# Side-chain swaps in an antibody Fv against a peptide synthase

The target was a peptide synthase from Pseudomonadota, or possibly a single domain of that enzyme. The site addressed by the antibody Fv combined helices and loops, presenting aromatic side chains, charged groups and accessible backbone.

Target sequence: MKDKIKKIYSEELNYPALSEQDDFYDVGGHSLIMTKIRKRFISELNLNVPIDSLFRYLTVESLYNHIK

Starting Fv: VH: QVQLQQSGAELMKPGASVKISCKATGYTNLYYPMAWVKQRPGHGLEWIGEISLLNGNTNYNEKFKGKATFTADTSSNTAYMQLSSLTSEDSAVYYCARKDDYTGAMKYWGQGTTLTVSS VL: DIQMTQTTSSLSASLGDRVTISCRASQDVSDRLNWYQQKPDGTVKLLIYYASILVSGVPSRFSGSGSGTDYSLTISNLEQEDIATYFCQQYYSSPDTFGGGTKLEIK

Predicted complex (target, then binder):
């Protein structure tokens, strides 16, 4: 699941070199991108993560650790 | 890596105007407001307001309306703050900071610009 | 405007100590509260956002807690590099407001 989350982040950020430790805002993230990421979490991964949780856990690693 | 570079220190006389610049480099801050913060010795930090580098929209702290005017040059990723009708109360260090659009956090700060207003 | 109050303006502690810096809002800010460190040279760093979330790369000895109107920054195992002034900031309601700061000194 972590690799699928990372793939969605890297694609929506247009940043293929994304690491799990990269902060979303450091690599060009903003609220419109996070909305698209959330939609893909629901449709592709069947994950209904609240938008506030996505902004609390701004790295793939921290988000995964929160939802696993 | 995002960096904010501010213009240099200013020594001004009362009644003058000054324009302070803040240039962003690294990832674009197209969707990130640029905030301006005032710090006088012993008085803490005051949020002056912010400007969108995307569309130039401004939000001013009411306390600073008429004192501060924000502009931006989106082609150079540079924000400007003009302070008018300077008094000794305007003597301070002024910071720009990039504000995250959802968390309100200011992770990247400029180095500060010292303004001294003396007669 | 929401007033942010840091009642302790100056604090002295020893290396290795645990210190807690308090921040009180004049009304509920619903965790829309950030903590900043300002070093003596004027450099400002974000430590904590959303009241309790540690910024990536900030040492784990820093932590944030609280809710509603009462928030705290805790520094465990105090180190020399922690000499700084610490500010809270609310962004729940415009204008953004900062606490008055707490200057931390190592004795």
């Amino acid at each position: 699941m972590k690799d699928k989350i990372k793939k969605i982040y890297s694609e929506e950020l247009n940043y293929p070199a994304l690491s799990e430790q990269d902060d979303f805002y450091d690599v060009g993230g903003h609220s419109l991108i996070m909305t698209k990421i959330r939609k893909r979490f629901i449709s592709e991964l069947n994950l209904n993560v609240p938008i506030d949780s996505l902004f609390r856990y701004l790295t793939v690693e921290s988000l995964y650790n929160h939802i696993k | 890596q995002v960096q904010l570079q501010q213009s240099g220190a200013e020594l001004m006389k009362p009644g003058a105007s000054v324009k302070i610049s803040c240039k962003a480099t690294g990832y674009t801050n197209l969707y990130y407001p640029m905030a301006w913060v005032k710090q006088r010795p012993g008085h803490g930090l005051e949020w002056i307001g912010e400007i969108s580098l995307l569309n130039g929209n401004t939000n001013y702290n009411e306390k600073f309306k008429g004192k501060a005017t924000f502009t931006a040059d989106t082609s150079s990723n540079t924000a400007y703050m003009q302070l008018s009708s300077l008094t000794s109360e305007d003597s301070a260090v002024y910071y720009c900071a990039r504000k995250d659009d959802y968390t309100g956090a200011m992770k990247y700060w400029g180095q500060g610009t010292t303004l001294t207003v003396s007669s | 405007d929401i007033q942010m109050t840091q009642t302790t303006s100056s604090l002295s502690a020893s290396l290795g100590d645990r210190v807690t810096i308090s921040c009180r809002a004049s009304q509920d800010v619903s965790d829309r509260l950030n903590w900043y460190q300002q070093k003596p040279d004027g450099t400002v760093k974000l430590l904590i956002y959303y009241a309790s979330i540690l910024v990536s790369g900030v040492p784990s000895r820093f932590s944030g807690s609280g809710s509603g109107t009462d928030y705290s920054l805790t520094i465990s195992n105090l180190e020399q590099e922690d000499i700084a002034t610490y500010f809270c900031q609310q962004y729940y309601s415009s204008p953004d407001t900062f606490g008055g700061g707490t200057k931390l000194e190592i004795k």

Numbering is sequential along each chain and follows no antibody convention. All structures and outcomes were computed rather than measured, so every effect on binding is a prediction. Each design was built on, and compared with, the best one so far, called the template.

## Design 1

The heavy-chain swap p.Tyr102Val was predicted to bind far more weakly than the starting Fv. In CDR-H3, the tyrosine had rested against target Phe55 and hydrogen-bonded to target Asp52, while its backbone bonded to target Tyr25. With valine, the complex could not be modelled reliably. A short, branched side chain probably lacked the reach to serve both the aromatic and the acidic partner.

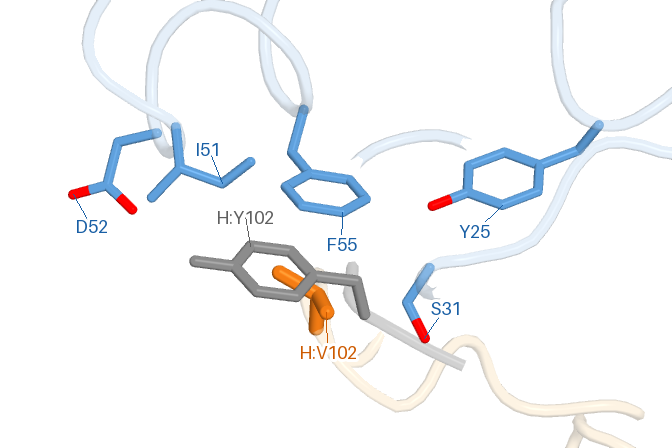
Heavy-chain p.Tyr102Val, with the old side chain in gray, the new one in orange, and target residues including Tyr25, Asp52 and Phe55 in blue. In every panel, a dashed line is a polar contact in that particular model; the discussion ignores those that don't recur across predictions.

## Design 2

In the light chain, p.Arg32Tyr was far inferior by the score. The CDR-L1 arginine had only grazed target Asp52, and the variant had no dependable binding geometry. Losing a positive charge near that carboxylate may have mattered, but so marginal a contact did not explain so large a drop.

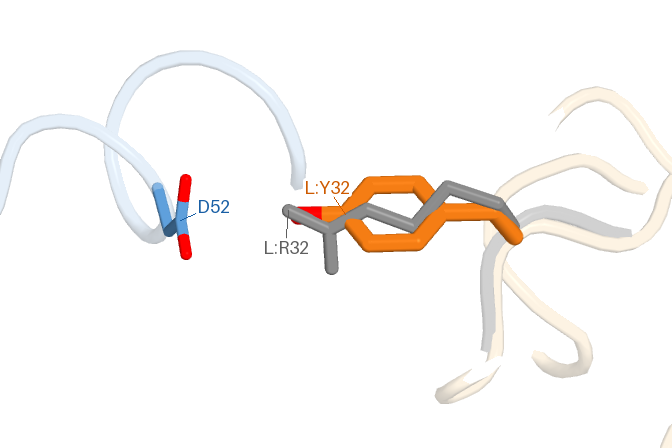
Light-chain p.Arg32Tyr near target Asp52, with the variant superimposed on the template's pose.

## Design 3

Together, heavy-chain p.Tyr32Phe, p.Asp100Arg, p.Asp101Gly and p.Gly104Thr gave much weaker predicted binding. Heavy-chain Tyr32 and Asp100 had both leaned on target Tyr25, with Tyr32 also bonding to the backbone of target Gly29. Heavy-chain Asp101 had hydrogen-bonded to target Tyr25 and Ser31, whereas heavy-chain Gly104 had no lasting contact. No trustworthy pose emerged. Stripping away a hydroxyl and a carboxylate plausibly undid these polar anchors, although no single swap could be blamed.

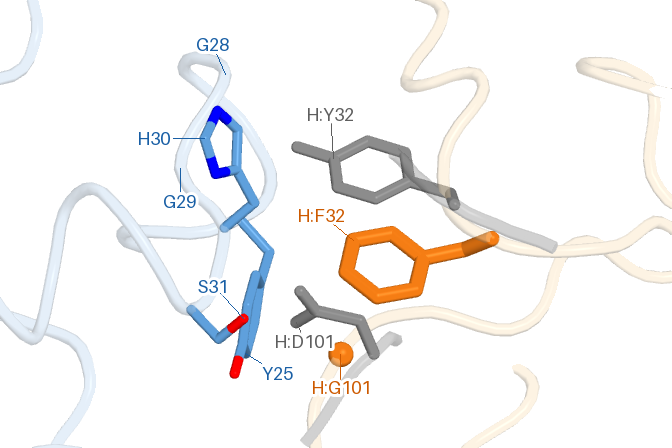
Heavy-chain p.Tyr32Phe and p.Asp101Gly beside target Tyr25, Gly29, His30 and Ser31.

## Design 4

Pairing heavy-chain p.Thr28Lys with p.Asp100Leu was inferior by the score, so the starting Fv remained the template. The CDR-H1 threonine had made no consistent contact, while the CDR-H3 aspartate had lain against target Tyr25. The variant's placement was too uncertain to show what either new side chain did.

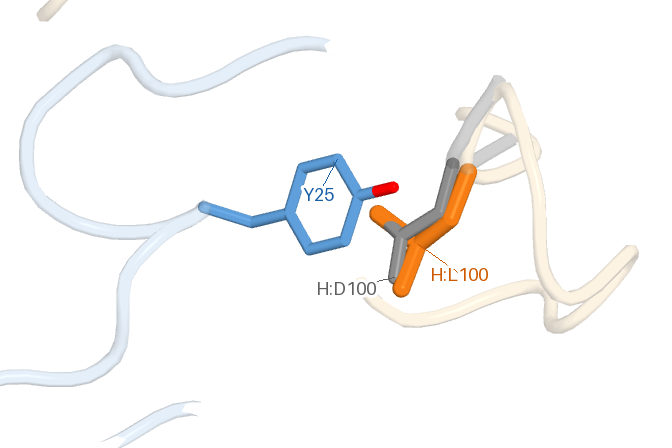
Heavy-chain p.Asp100Leu next to target Tyr25.

## Design 5

Heavy-chain p.Asp100Leu and p.Thr103Ile, combined with light-chain p.Tyr50Trp and p.Ser52Asp, were predicted to bind far more tightly, and all four entered the template. Heavy-chain Leu100 kept the contact with target Tyr25, now without a charge against the ring. Heavy-chain Ile103 spanned target Tyr25 and Phe55, where threonine had reached only Phe55.

In CDR-L2, light-chain Trp50 covered target Asp52, Phe55 and Arg56, whereas tyrosine had met only Arg56. Light-chain Asp52 formed a salt bridge to that arginine from a previously idle position. Nearby hydrogen bonds rearranged: heavy-chain Arg98 released the backbone of target Tyr25, and heavy-chain Tyr108 picked up the backbone of target Tyr25 and Asp26. Broader nonpolar coverage and better charge pairing probably helped, but the credit belonged to the set.

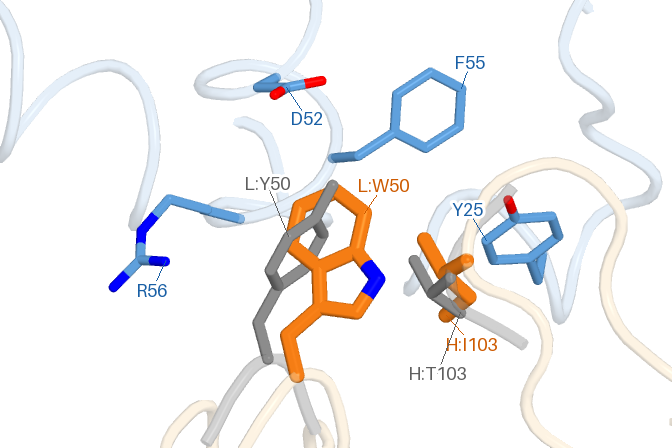
Light-chain p.Tyr50Trp and heavy-chain p.Thr103Ile with target Tyr25, Asp52, Phe55 and Arg56.

## Design 6

A design carrying heavy-chain p.Tyr27Phe, p.Lys107Arg and p.Tyr108Leu plus light-chain p.Ile53Leu was inferior to the new template by the score. Heavy-chain Arg107 preserved the salt bridges to target Asp23 and Asp26, and light-chain Leu53 still lay against target Arg56. However, heavy-chain Leu108 lost the tyrosine's hydrogen bonds to target Tyr25 and Asp26. Heavy-chain Phe27 gave up packing against target Tyr15, Asp26 and Val27 and merely brushed Gly28. The two tyrosine replacements therefore seemed the likelier causes.

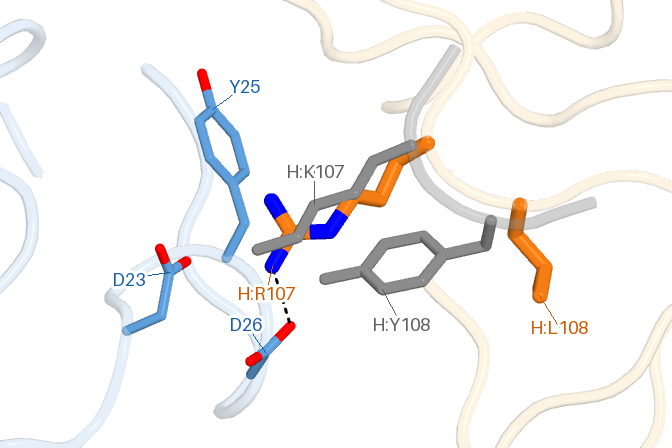
Heavy-chain p.Lys107Arg and p.Tyr108Leu near target Asp23, Tyr25 and Asp26.

## Design 7

With heavy-chain p.Asp101Glu alone, the Fv was predicted to bind far more weakly. Glutamate retained the hydrogen bonds to target Tyr25 and Ser31 but no longer lay against target His30. Contacts shifted elsewhere too, with heavy-chain Tyr108 losing the backbone of target Tyr25. Since the charge was unchanged, the extra methylene was probably a poor fit for a closely spaced hydrogen-bonding site.

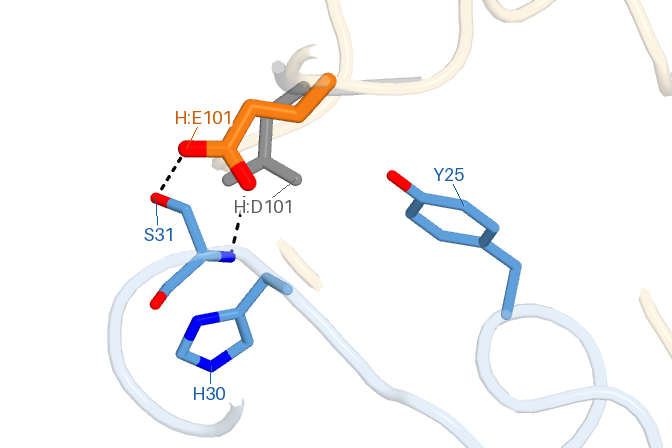
Heavy-chain p.Asp101Glu with target Tyr25, His30 and Ser31.

## Design 8

Heavy-chain p.Tyr27Trp, p.Tyr31Trp and p.Tyr102Ser, together with light-chain p.Ile53Pro, proved inferior by the score. Heavy-chain Trp31 added a hydrogen bond to target His30, and heavy-chain Trp27 shifted onto target Gly28. Heavy-chain Ser102 still touched target Phe55 but lost Ser31 and Asp52, while light-chain Pro53 scarcely reached target Arg56. New salt bridges joined light-chain Asp31 and Arg32 to target Arg56 and Asp52, respectively, but apparently did not offset the losses, which included the bonds from heavy-chain Tyr108 to the target backbone.

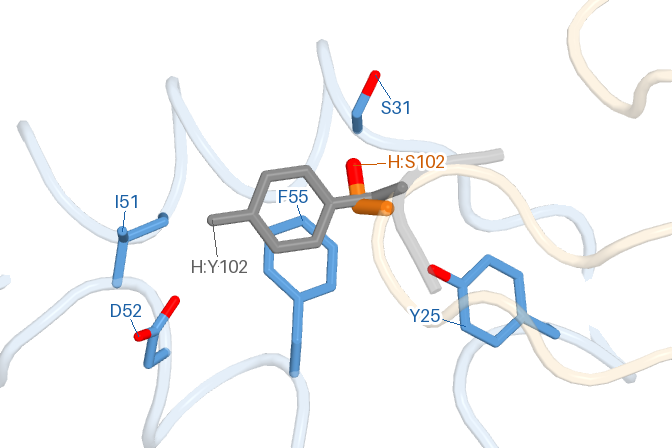
Heavy-chain p.Tyr102Ser among target Tyr25, Ser31, Ile51, Asp52 and Phe55.

## Design 9

On its own, heavy-chain p.Thr28Lys left predicted binding essentially unchanged and was not kept. Neither threonine nor lysine engaged the target consistently, which probably explained the indifference. Neighbouring heavy-chain Asn29 gained a hydrogen bond to the backbone of target Gly29, without evident benefit.

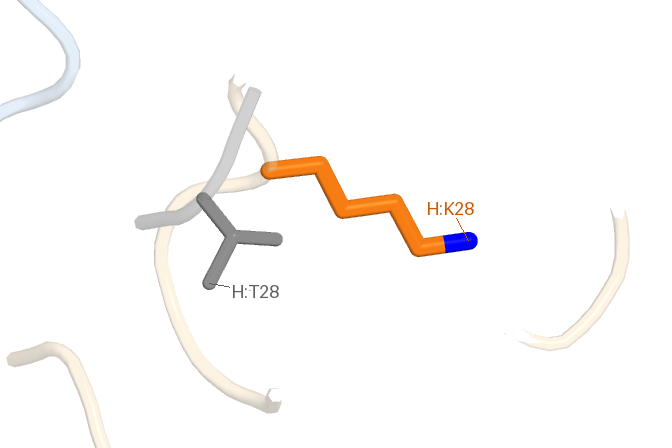
Heavy-chain p.Thr28Lys, with no target residue near enough to be drawn.

## Design 10

Light-chain p.Ile53Ala was predicted to bind more tightly and joined the template. Isoleucine had packed against target Arg56, whereas alanine only skimmed it in this model. Reduced contact did not itself explain the gain. Perhaps the small side chain left the arginine more room beside light-chain Trp50 and Asp52.

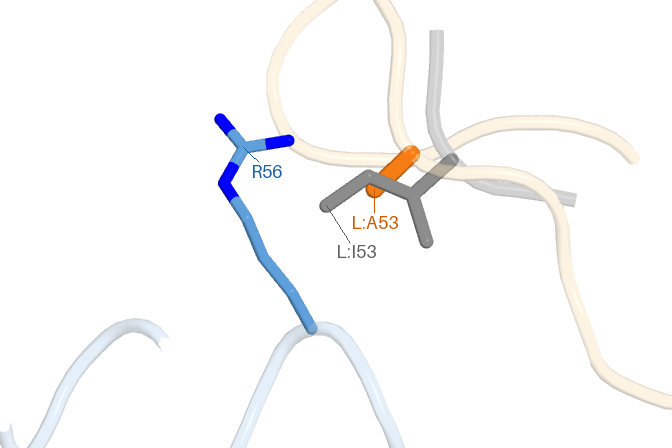
Light-chain p.Ile53Ala beside target Arg56.

## Design 11

The heavy-chain pair p.Arg98Leu and p.Gly104His was superior by the score, and both swaps were carried forward. Neither CDR-H3 position held a persistent target contact before or after, so the interface offered no direct explanation. An effect on loop conformation was conceivable, since replacing glycine restricts the backbone, but the two swaps were not separated.

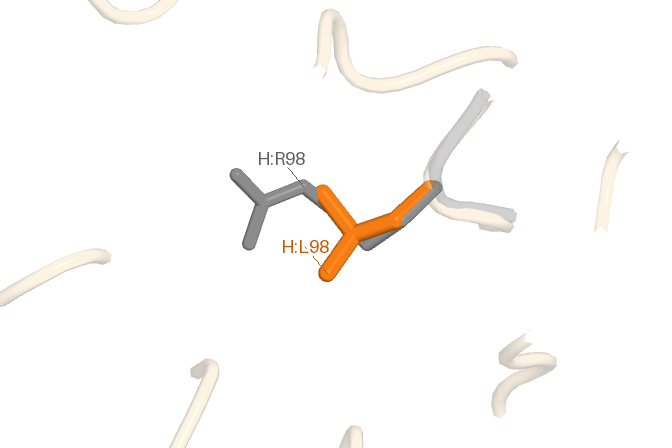
Heavy-chain p.Arg98Leu, with no target residue close enough to appear.

## Design 12

Predicted binding became far weaker with heavy-chain p.Tyr31Lys and p.Lys107Tyr. Heavy-chain Tyr31 had covered target His30 and Leu32, and heavy-chain Lys107 had paired with target Asp23 and Asp26. The variant could not be placed with confidence. Both swaps looked chemically unsuitable, one putting a charge where a ring had packed and the other removing the counter-charge from an acidic patch.

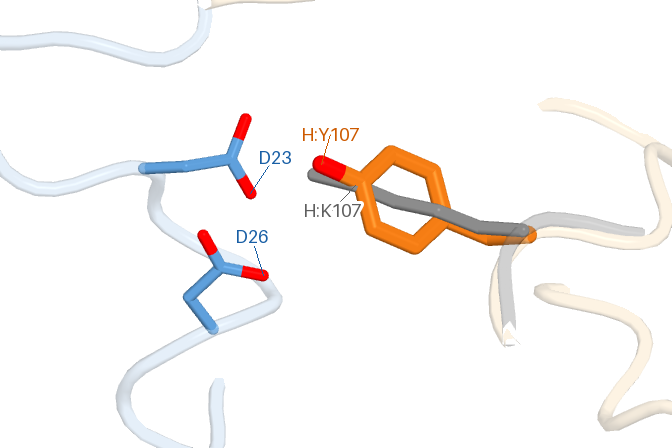
Heavy-chain p.Lys107Tyr near target Asp23 and Asp26, with the variant overlaid on the template's pose.

## Design 13

Combining heavy-chain p.Thr28Lys, p.Asp101Phe and p.Tyr102Pro with light-chain p.Ala53Val made a design far inferior by the score. Heavy-chain Phe101 kept its backbone bond to target Tyr25 but lost target His30 and Ser31. Heavy-chain Pro102 retained only target Phe55, giving up Ser31, Ile51 and Asp52. Heavy-chain Lys28 found no stable partner, and light-chain Val53 touched target Arg56, as alanine did in this template. The damage thus probably lay in CDR-H3, where neither new side chain could hydrogen-bond.

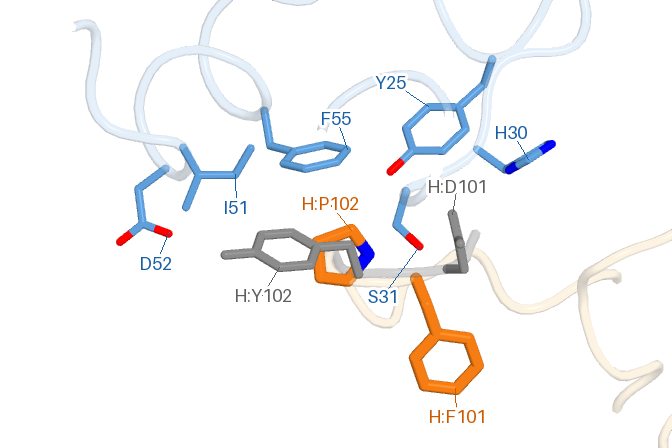
Heavy-chain p.Tyr102Pro and p.Asp101Phe with target Tyr25, His30, Ser31, Asp52 and Phe55.

## Design 14

Heavy-chain p.Tyr31Phe with the light-chain reversion p.Trp50Tyr was predicted to bind much more weakly. The phenylalanine preserved packing against target His30 and Leu32, but light-chain Tyr50 held only target Arg56, leaving Asp52 and Phe55. Light-chain Ser56 also lost its hydrogen bond to target Asp23. This pointed to the value of the broad indole, although the reversion was not tested alone.

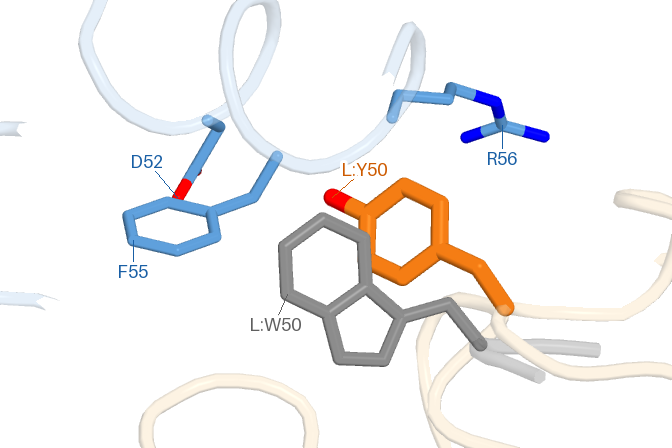
Light-chain p.Trp50Tyr beside target Asp52, Phe55 and Arg56.

## Design 15

Heavy-chain p.Tyr32Ile and p.Asp101Trp, alongside light-chain p.Trp50Leu and p.Ser56Arg, were far inferior by the score, and the template stood. Heavy-chain Tyr32 had bonded to the backbone of target Tyr25 and Gly29, heavy-chain Asp101 to target Ser31, and light-chain Ser56 to target Asp23. Light-chain Trp50 had covered the surface around target Phe55. No credible arrangement was found for the variant, plausibly because several anchors were disturbed at once.

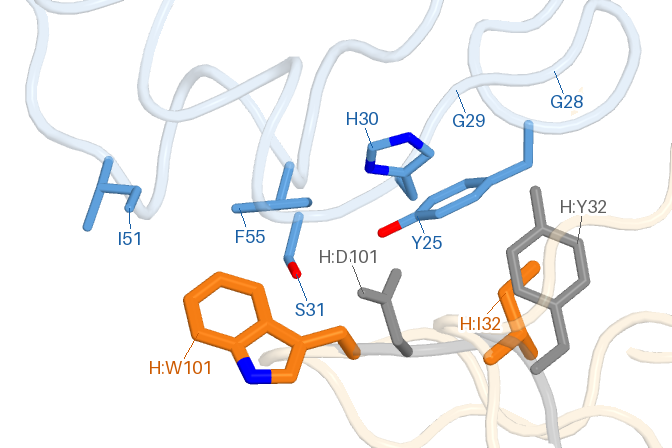
Heavy-chain p.Asp101Trp and p.Tyr32Ile among target Tyr25, Gly29, His30, Ser31 and Phe55.

## The best design and what the target favored

Design 11 was the best overall and was predicted to bind far more tightly than the starting Fv. It carried heavy-chain p.Arg98Leu, p.Asp100Leu, p.Thr103Ile and p.Gly104His with light-chain p.Tyr50Trp, p.Ser52Asp and p.Ile53Ala, and its interface was modelled with confidence.

Final Fv: VH: QVQLQQSGAELMKPGASVKISCKATGYTNLYYPMAWVKQRPGHGLEWIGEISLLNGNTNYNEKFKGKATFTADTSSNTAYMQLSSLTSEDSAVYYCALKLDYIHAMKYWGQGTTLTVSS VL: DIQMTQTTSSLSASLGDRVTISCRASQDVSDRLNWYQQKPDGTVKLLIYWADALVSGVPSRFSGSGSGTDYSLTISNLEQEDIATYFCQQYYSSPDTFGGGTKLEIK

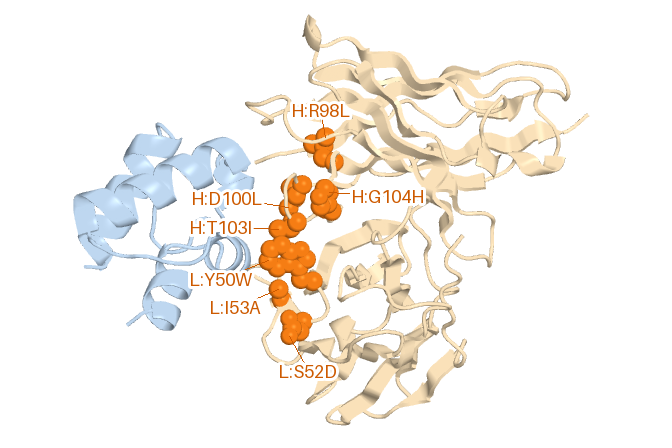
The whole final complex, with the target in pale blue, the Fv in pale orange and side chains that differ from the start as orange spheres.

The predictions favored nonpolar cover for target Tyr25 and Phe55, supplied by heavy-chain Leu100 and Ile103 and light-chain Trp50, although these arrived as part of one set. Around them lay closely fitted polar contacts: heavy-chain Asp101 at target Ser31, heavy-chain Tyr102 at target Asp52, and heavy-chain Tyr32 and Tyr108 along the target backbone. An aromatic ring at heavy-chain position 31 covered target His30 and Leu32.

Complementary charges completed the modelled interface, with heavy-chain Lys107 facing target Asp23 and Asp26, and light-chain Asp52 facing target Arg56. Beside that arginine, light-chain position 53 did better with alanine than isoleucine.

The clearest swaps to avoid, each predicted to be very costly alone, were lengthening heavy-chain Asp101 to glutamate, cutting heavy-chain Tyr102 to valine and replacing light-chain Arg32 with tyrosine. Combined swaps also argued against shrinking light-chain Trp50, removing the hydrogen-bonding tyrosines or neutralizing heavy-chain Lys107.